Minibinder substitutions against a YgjP-like metallopeptidase

The target was the YgjP-like metallopeptidase domain-containing protein from bacterium 1XD42-8.

Target sequence: MQINLSGNKYTVEKKPNRIVLTAPEGATTEGKEQALTEWYRTELKRVLKPVFDDCKTRTGIDAEEVRIKKMKTRWGTCNIEKRRIWVNLQLVKKPPECLEYIIIHELVHLIESTHTNRFSALVEEHCPTWKDAKKLLTELPLDYIEKGDIFGDEE

Starting binder: MSEEKEERIPKGGYWAGYEVFLVTYDKDGEMIAMQIPVEALFDEKLLREYLKRFERMLEEHRRRKQ

A model of the two together, with the target as the first chain:
Amino acid sequence: MQINLSGNKYTVEKKPNRIVLTAPEGATTEGKEQALTEWYRTELKRVLKPVFDDCKTRTGIDAEEVRIKKMKTRWGTCNIEKRRIWVNLQLVKKPPECLEYIIIHELVHLIESTHTNRFSALVEEHCPTWKDAKKLLTELPLDYIEKGDIFGDEE
Amino acid sequence: MSEEKEERIPKGGYWAGYEVFLVTYDKDGEMIAMQIPVEALFDEKLLREYLKRFERMLEEHRRRKQ
Repeated sequence: MQINLSGNKYTVEKKPNRIVLTAPEGATTEGKEQALTEWYRTELKRVLKPVFDDCKTRTGIDAEEVRIKKMKTRWGTCNIEKRRIWVNLQLVKKPPECLEYIIIHELVHLIESTHTNRFSALVEEHCPTWKDAKKLLTELPLDYIEKGDIFGDEE
Repeated sequence: MSEEKEERIPKGGYWAGYEVFLVTYDKDGEMIAMQIPVEALFDEKLLREYLKRFERMLEEHRRRKQ
């Protein structure tokens, strides 16, 4: 994939088990970050689409939008009115079952807004491995942002 | 029904085991490269830190070639 930013030509190649960003001499740190971020967002959308489509098919529940961002305190969230779900970017670092569980969990919120017995039954019906996924997410907590309680950065 | 089911689940996610490289070629065609952890693709602060290290490596390379 070639990325043109501010007159610089970046190349990102994805090979089996290898990702290579080639940046021209003189490219800024900001330009390299922007190029890699643009590639990453494109590639992430491509990788995650089949997972979402599978979850939609398995549940019969559709969302208007599925978006991805880094979150500090949640693995996912749902806006029922807009029929939009957000999944935490860090789920791509977890086994695929974790992402499936969170997507199904948020999709079920579109038809059962609170964590009732019916909510739990729907999640288990569509994601029978949900307990294993929840255990993995509990054992592998959200990453800390390097923060001021170690270095005082939050001032 | 294996007790060790967790050993079969990939723990590193979709890009587990990937090597990630930053590469620049200087005007003489010499390669300057740095390996970064795949996690830096998902962490803006971590990525910036490795990019700063790579810039320092490029500066040192330029100084050696003077």

All structures and changes in binding described here were computationally predicted, not measured.

The first step, Lys5→Ala in the binder's first helix, made no real difference to the calculation. Neither side chain held a steady contact with the target, which may explain the indifference. The starting design remained the running best.

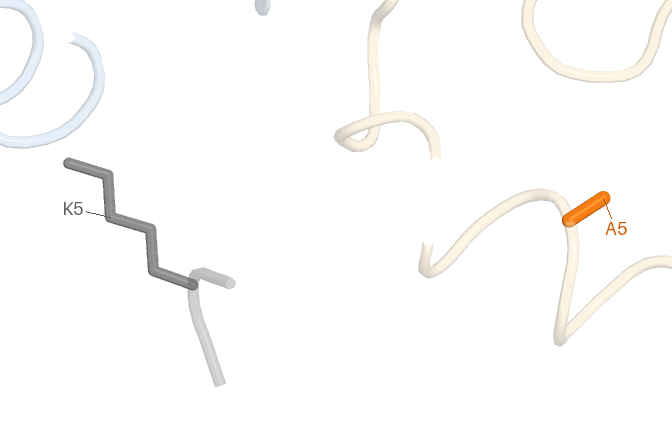
Lys5→Ala, with the old binder laid onto the new pose, the old side chain gray and the new one orange; target residues, blue in close-ups, are too distant to appear here. Here and below, any dashes link polar atoms that lie close in one sampled model; the text counts only contacts that most of the models share.

Step 2 combined Leu22→Tyr in the binder's first strand with Leu47→Phe in its third helix, and was strongly disfavored. The leucines had rested against target Leu21 and Leu36, respectively. The variant could not be placed reliably, so its contacts are unknown. One or both rings may have been too bulky for sites that accommodated leucine.

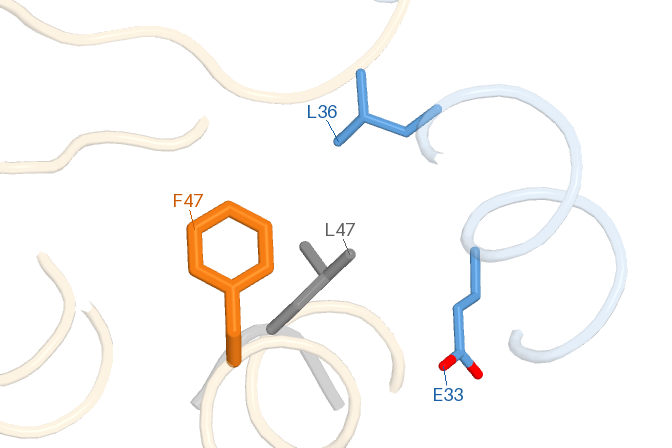
Leu47→Phe beside target Glu33 and Leu36, with the variant laid onto the earlier pose.

The calculation favored step 3, Glu6→Leu in the first helix with Tyr25→Pro in the first strand. Binder Glu6 had only grazed target Lys135, and Leu6 had no steady partner in this model. Binder Tyr25 had packed against target Thr22, whereas proline just brushed Thr22, Ala23 and Glu25. These contacts do not explain the gain, and neither substitution was tested alone. Both entered the running best.

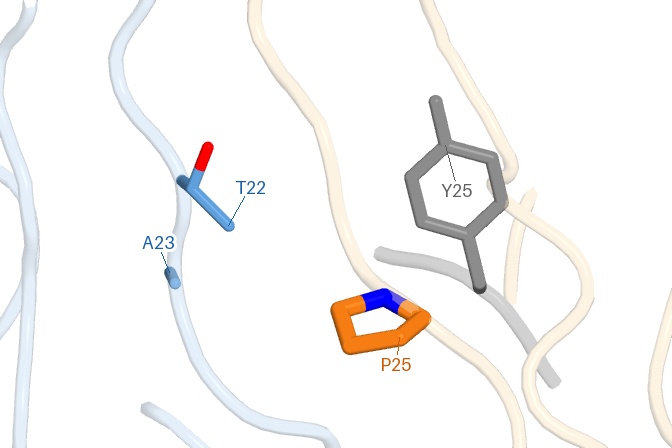
Tyr25→Pro with target Thr22 and Ala23.

Glu19→Gly and Leu22→Phe, both in the first strand, were strongly disfavored in step 4. Binder Glu19 had paired its backbone with target Asn17 and Ile19 and formed a salt bridge with Arg18, while binder Leu22 lay against target Leu21. No dependable pose emerged for the variant. Flexible glycine may have loosened the strand pairing, or a ring at position 22 may have crowded it.

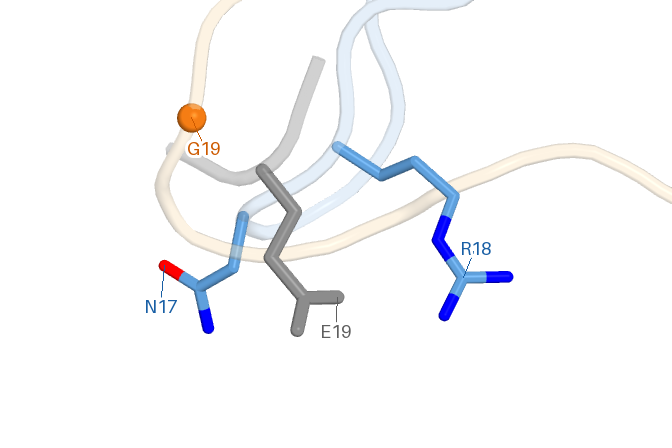
Glu19→Gly near target Asn17 and Arg18, with the variant laid onto the earlier pose.

Step 5 placed Leu47→Phe and Leu51→Gln in the third helix, and the calculation disfavored it heavily. Binder Leu47 had covered target Leu36, and binder Leu51 had packed against target Thr29, Lys32 and Glu33. The binder shifted, so that its Phe47 met target Leu5, Tyr10 and Leu21, and its Gln51 hydrogen-bonded to that tyrosine. Added bulk, added polarity or both probably spoiled the fit between the helices.

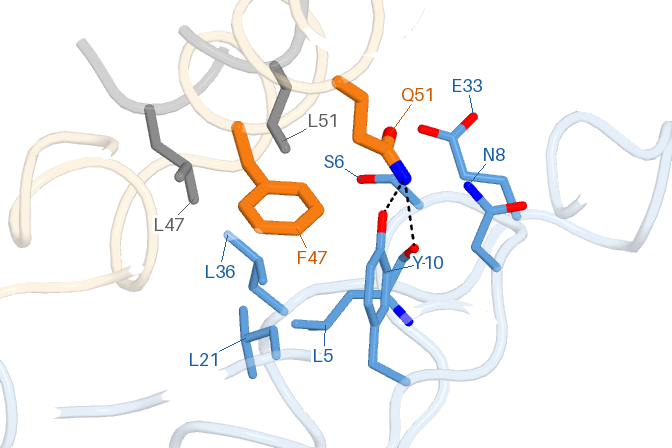
Leu47→Phe and Leu51→Gln with target residues including Leu5, Tyr10, Leu21, Glu33 and Leu36.

In step 6, Glu39→Val in the second helix was disfavored. Neither residue touched the target consistently, so the contacts offer no explanation. Valine's weaker tendency to form helices is one possible cause.

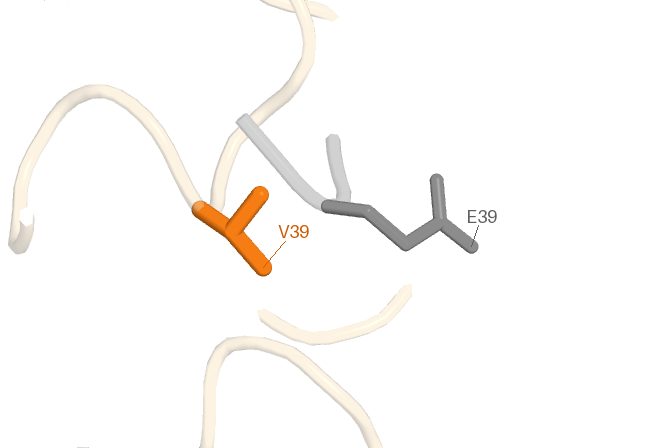
Glu39→Val, with no target residue near enough to draw.

Step 7, Leu41→Tyr in the second helix with Glu44→Gly in the third, was disfavored by a wide margin. At binder position 41, a backbone hydrogen bond to target Tyr40 gave way to packing against it. Position 44 traded a salt bridge with target Lys70 for a backbone hydrogen bond to target Glu146. Tyrosine's size or glycine's tendency to destabilize helices could have been responsible. The running best was still that of step 3.

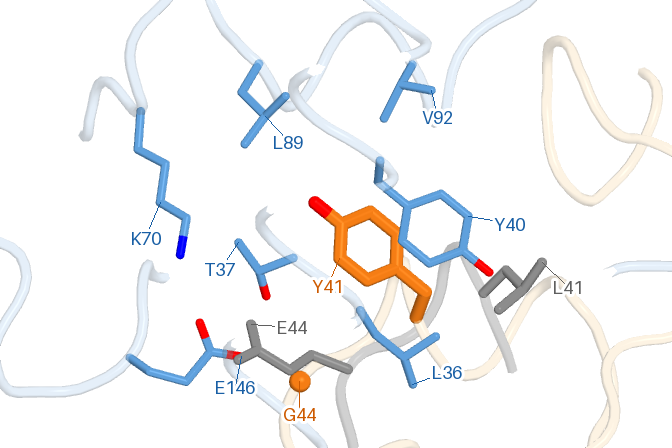
Leu41→Tyr and Glu44→Gly with target residues including Tyr40, Lys70 and Glu146.

Glu44→Ser, alone in step 8, was favored by the calculation and carried forward. In place of the salt bridge to target Lys70, serine hydrogen-bonded to target Lys93 and Asp143, and its backbone also bonded to Asp143. A small, uncharged residue plausibly let the helix approach this acidic stretch of the target without glycine's flexibility.

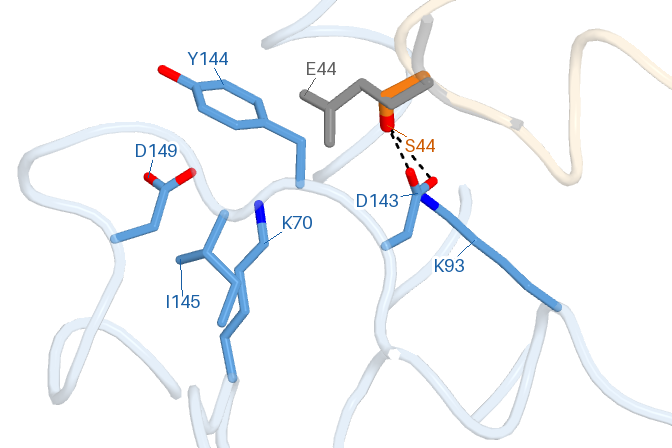
Glu44→Ser with target residues including Lys70, Lys93 and Asp143.

Step 9 paired Gly12→Arg in the first helix with Phe42→Tyr in the second; it was favored and became the running best. Binder Gly12 had hardly reached target Pro95 and Pro96, whereas arginine lay against Pro95 and formed a salt bridge with target Glu97. Binder Tyr42 packed against target Lys93, as phenylalanine had. Elsewhere, binder Trp15 gained a hydrogen bond to target Glu43, and binder Leu41 met target Trp39. Either substitution could have supplied the gain.

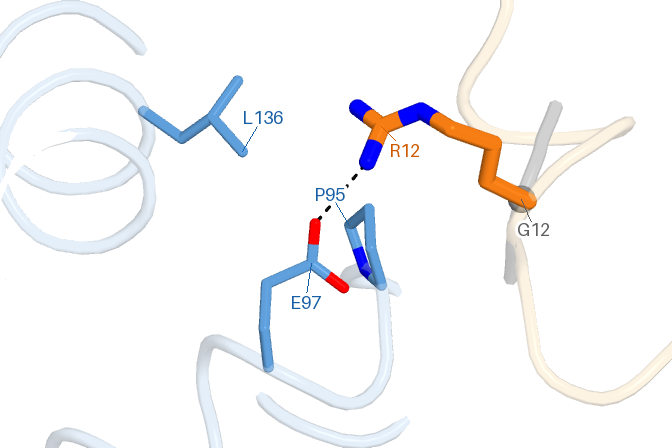
Gly12→Arg with target Pro95, Glu97 and Leu136.

Step 10, Leu41→Ile with Ser44→Ala, left the calculation indifferent, and neither substitution was kept. Isoleucine packed against target Tyr40 instead of Trp39, and the backbone hydrogen bonds to target Tyr40 and Asp143 both survived. Alanine's adequacy suggests that serine's hydroxyl mattered less than its small size and lack of charge.

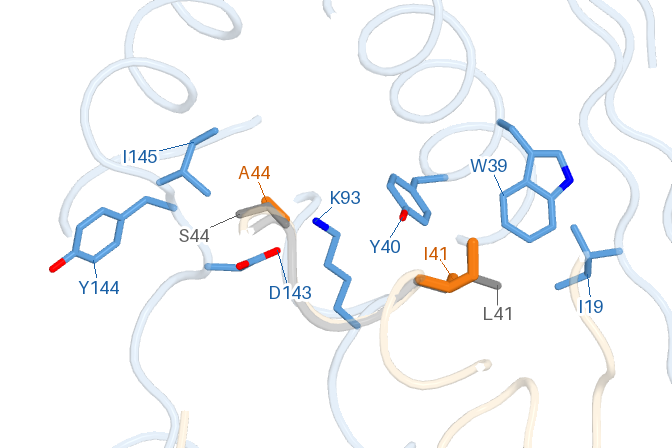
Leu41→Ile and Ser44→Ala with target residues including Trp39, Tyr40, Lys93 and Asp143.

Step 11, Glu19→Gln, was neither favored nor disfavored. The neutral amide lost the salt bridge to target Arg18, but the backbone stayed paired with target Asn17 and Ile19. The charge therefore seemed dispensable, though the running best retained glutamate.

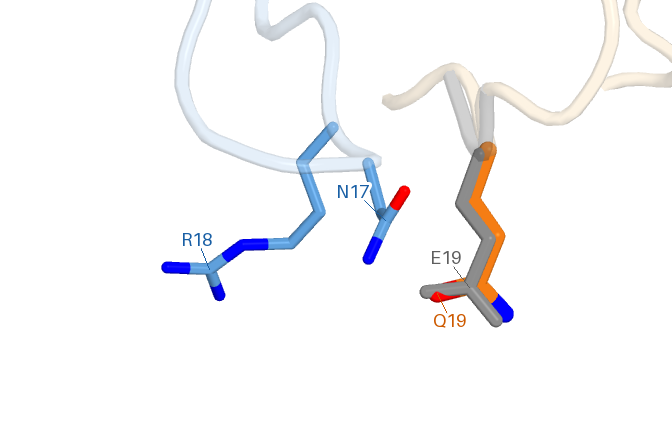
Glu19→Gln with target Asn17 and Arg18.

Met1→Gln at the binder's amino terminus and Arg12→Gly came out about level with the running best in step 12. Methionine's contact with target Lys135 disappeared, as did arginine's with Pro95 and Glu97, leaving glycine just touching Pro96. This hints that binder Tyr42 mattered more than Arg12 in step 9, although the accompanying change at position 1 prevents a clean test.

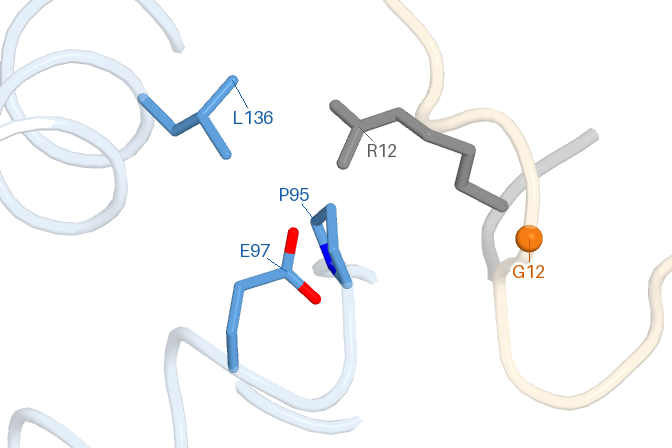
Arg12→Gly with target Pro95, Glu97 and Leu136.

Step 13, Glu19→Asp with Leu41→Ile, left the prediction essentially unchanged. The shorter acid preserved the strand pairing but no longer bridged to target Arg18. Isoleucine kept leucine's contacts with target Trp39 and Tyr40 and also reached target Ile19, so either aliphatic side chain appeared to suit this hydrophobic patch.

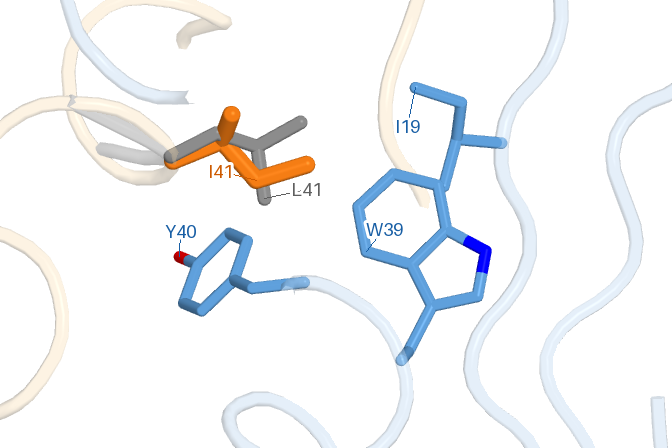
Leu41→Ile with target Ile19, Trp39 and Tyr40.

In step 14, Glu19→Ser and the third-helix substitution Arg48→Leu were together neutral. Serine maintained the backbone bonds to target Asn17 and Ile19, while leucine only skimmed target Thr29 and Glu33. The salt bridges to target Arg18 and Glu33 were both lost without evident cost, perhaps because water competes well for such charges.

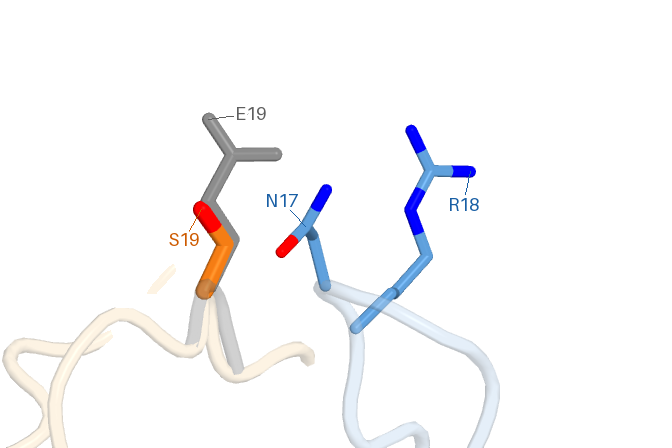
Glu19→Ser with target Asn17 and Arg18.

For step 15, Arg62→Ser late in the third helix, the calculation showed no preference. Arginine had made only glancing contact with target Glu25, and serine had no steady partner. A new hydrogen bond from binder Glu55 to target Thr29 brought no apparent benefit.

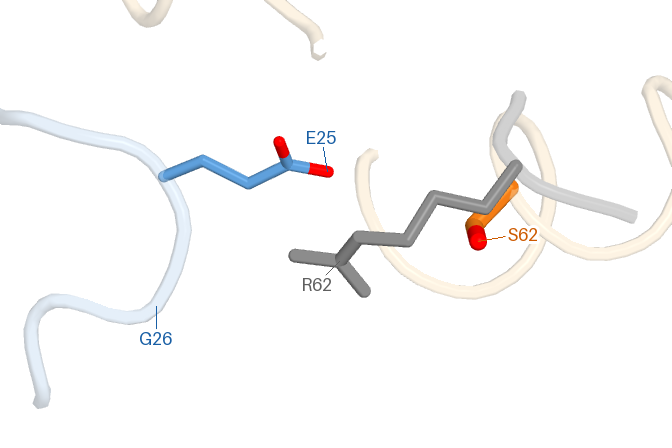
Arg62→Ser with target Glu25 and Gly26.

Step 16 joined Arg12→Ile to Lys52→Glu in the third helix and roughly tied with the running best. Isoleucine still lay against target Pro95 but could not form the salt bridge to Glu97. Binder position 52 brushed target Thr29 whichever charge it carried. Neither site seemed to need a positive side chain.

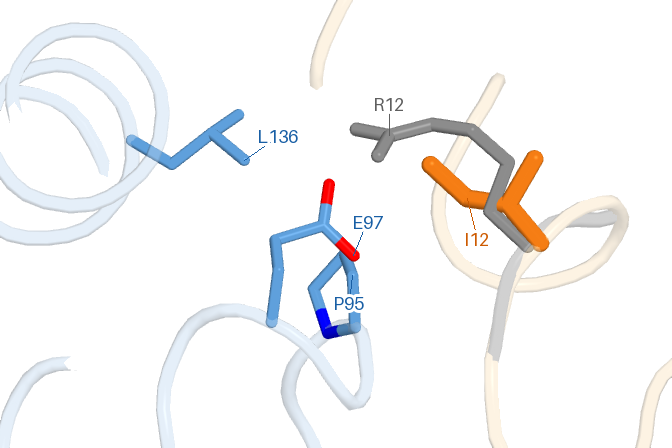
Arg12→Ile with target Pro95, Glu97 and Leu136.

Leu6→Met, in step 17, had no appreciable effect on the calculation. In the running best, binder Leu6 packed against target Leu140, whereas methionine found no lasting contact. That packing probably contributed little.

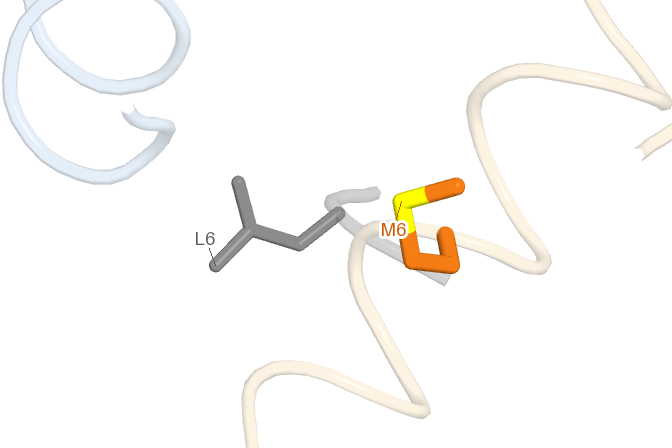
Leu6→Met, with the old binder laid onto the new pose and no target residue close enough to show.

Step 18, Asp43→Ala in the loop between the second and third helices, was neither favored nor disfavored. It removed a negative charge close to target Asp143 and added packing against target Leu142, while binder Arg12 lost its packing against target Pro95. Any relief of repulsion was presumably small or offset.

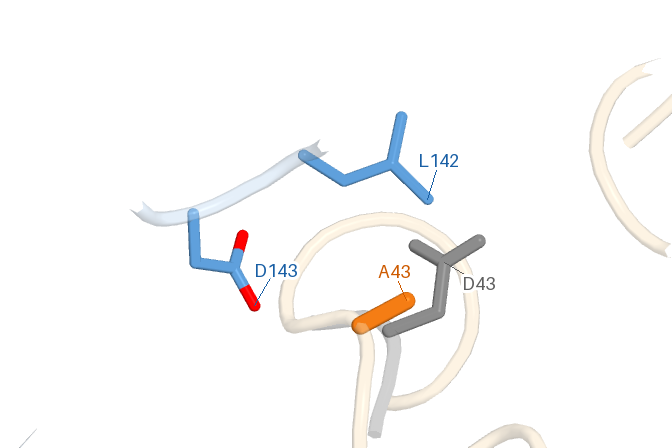
Asp43→Ala with target Leu142 and Asp143.

The overall best was the design from step 9, carrying Glu6→Leu, Gly12→Arg, Tyr25→Pro, Phe42→Tyr and Glu44→Ser. The calculation strongly favored it over the start and modelled its interface with confidence.

Final binder: MSEEKLERIPKRGYWAGYEVFLVTPDKDGEMIAMQIPVEALYDSKLLREYLKRFERMLEEHRRRKQ

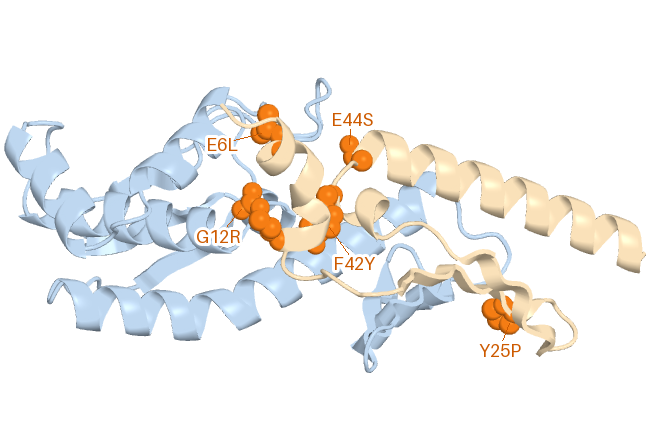
The final complex, with the target pale blue, the binder pale orange and the side chains that differ from the start as orange spheres.

Against this target, the predictions favored a binder strand whose positions 19, 21 and 23 paired through the backbone with target Asn17 to Ala23. They also favored aliphatic packing, with leucine at binder positions 22, 47 and 51 and leucine or isoleucine at 41. Position 44 did best with a small, uncharged residue, serine or alanine, beside target Asp143, and tyrosine at 42 may have helped beside target Lys93. Binder Tyr14, Trp15, Tyr18 and Phe21 supplied broad aromatic contact but were never varied. Salt bridges from binder positions 12, 19 and 48 appeared optional.

The predictions argued against valine at binder position 39. They also disfavored designs with aromatic rings at 22, 41 or 47, glutamine at 51, or glycine at 19 or 44, although these were tried only in pairs and their individual costs remain uncertain.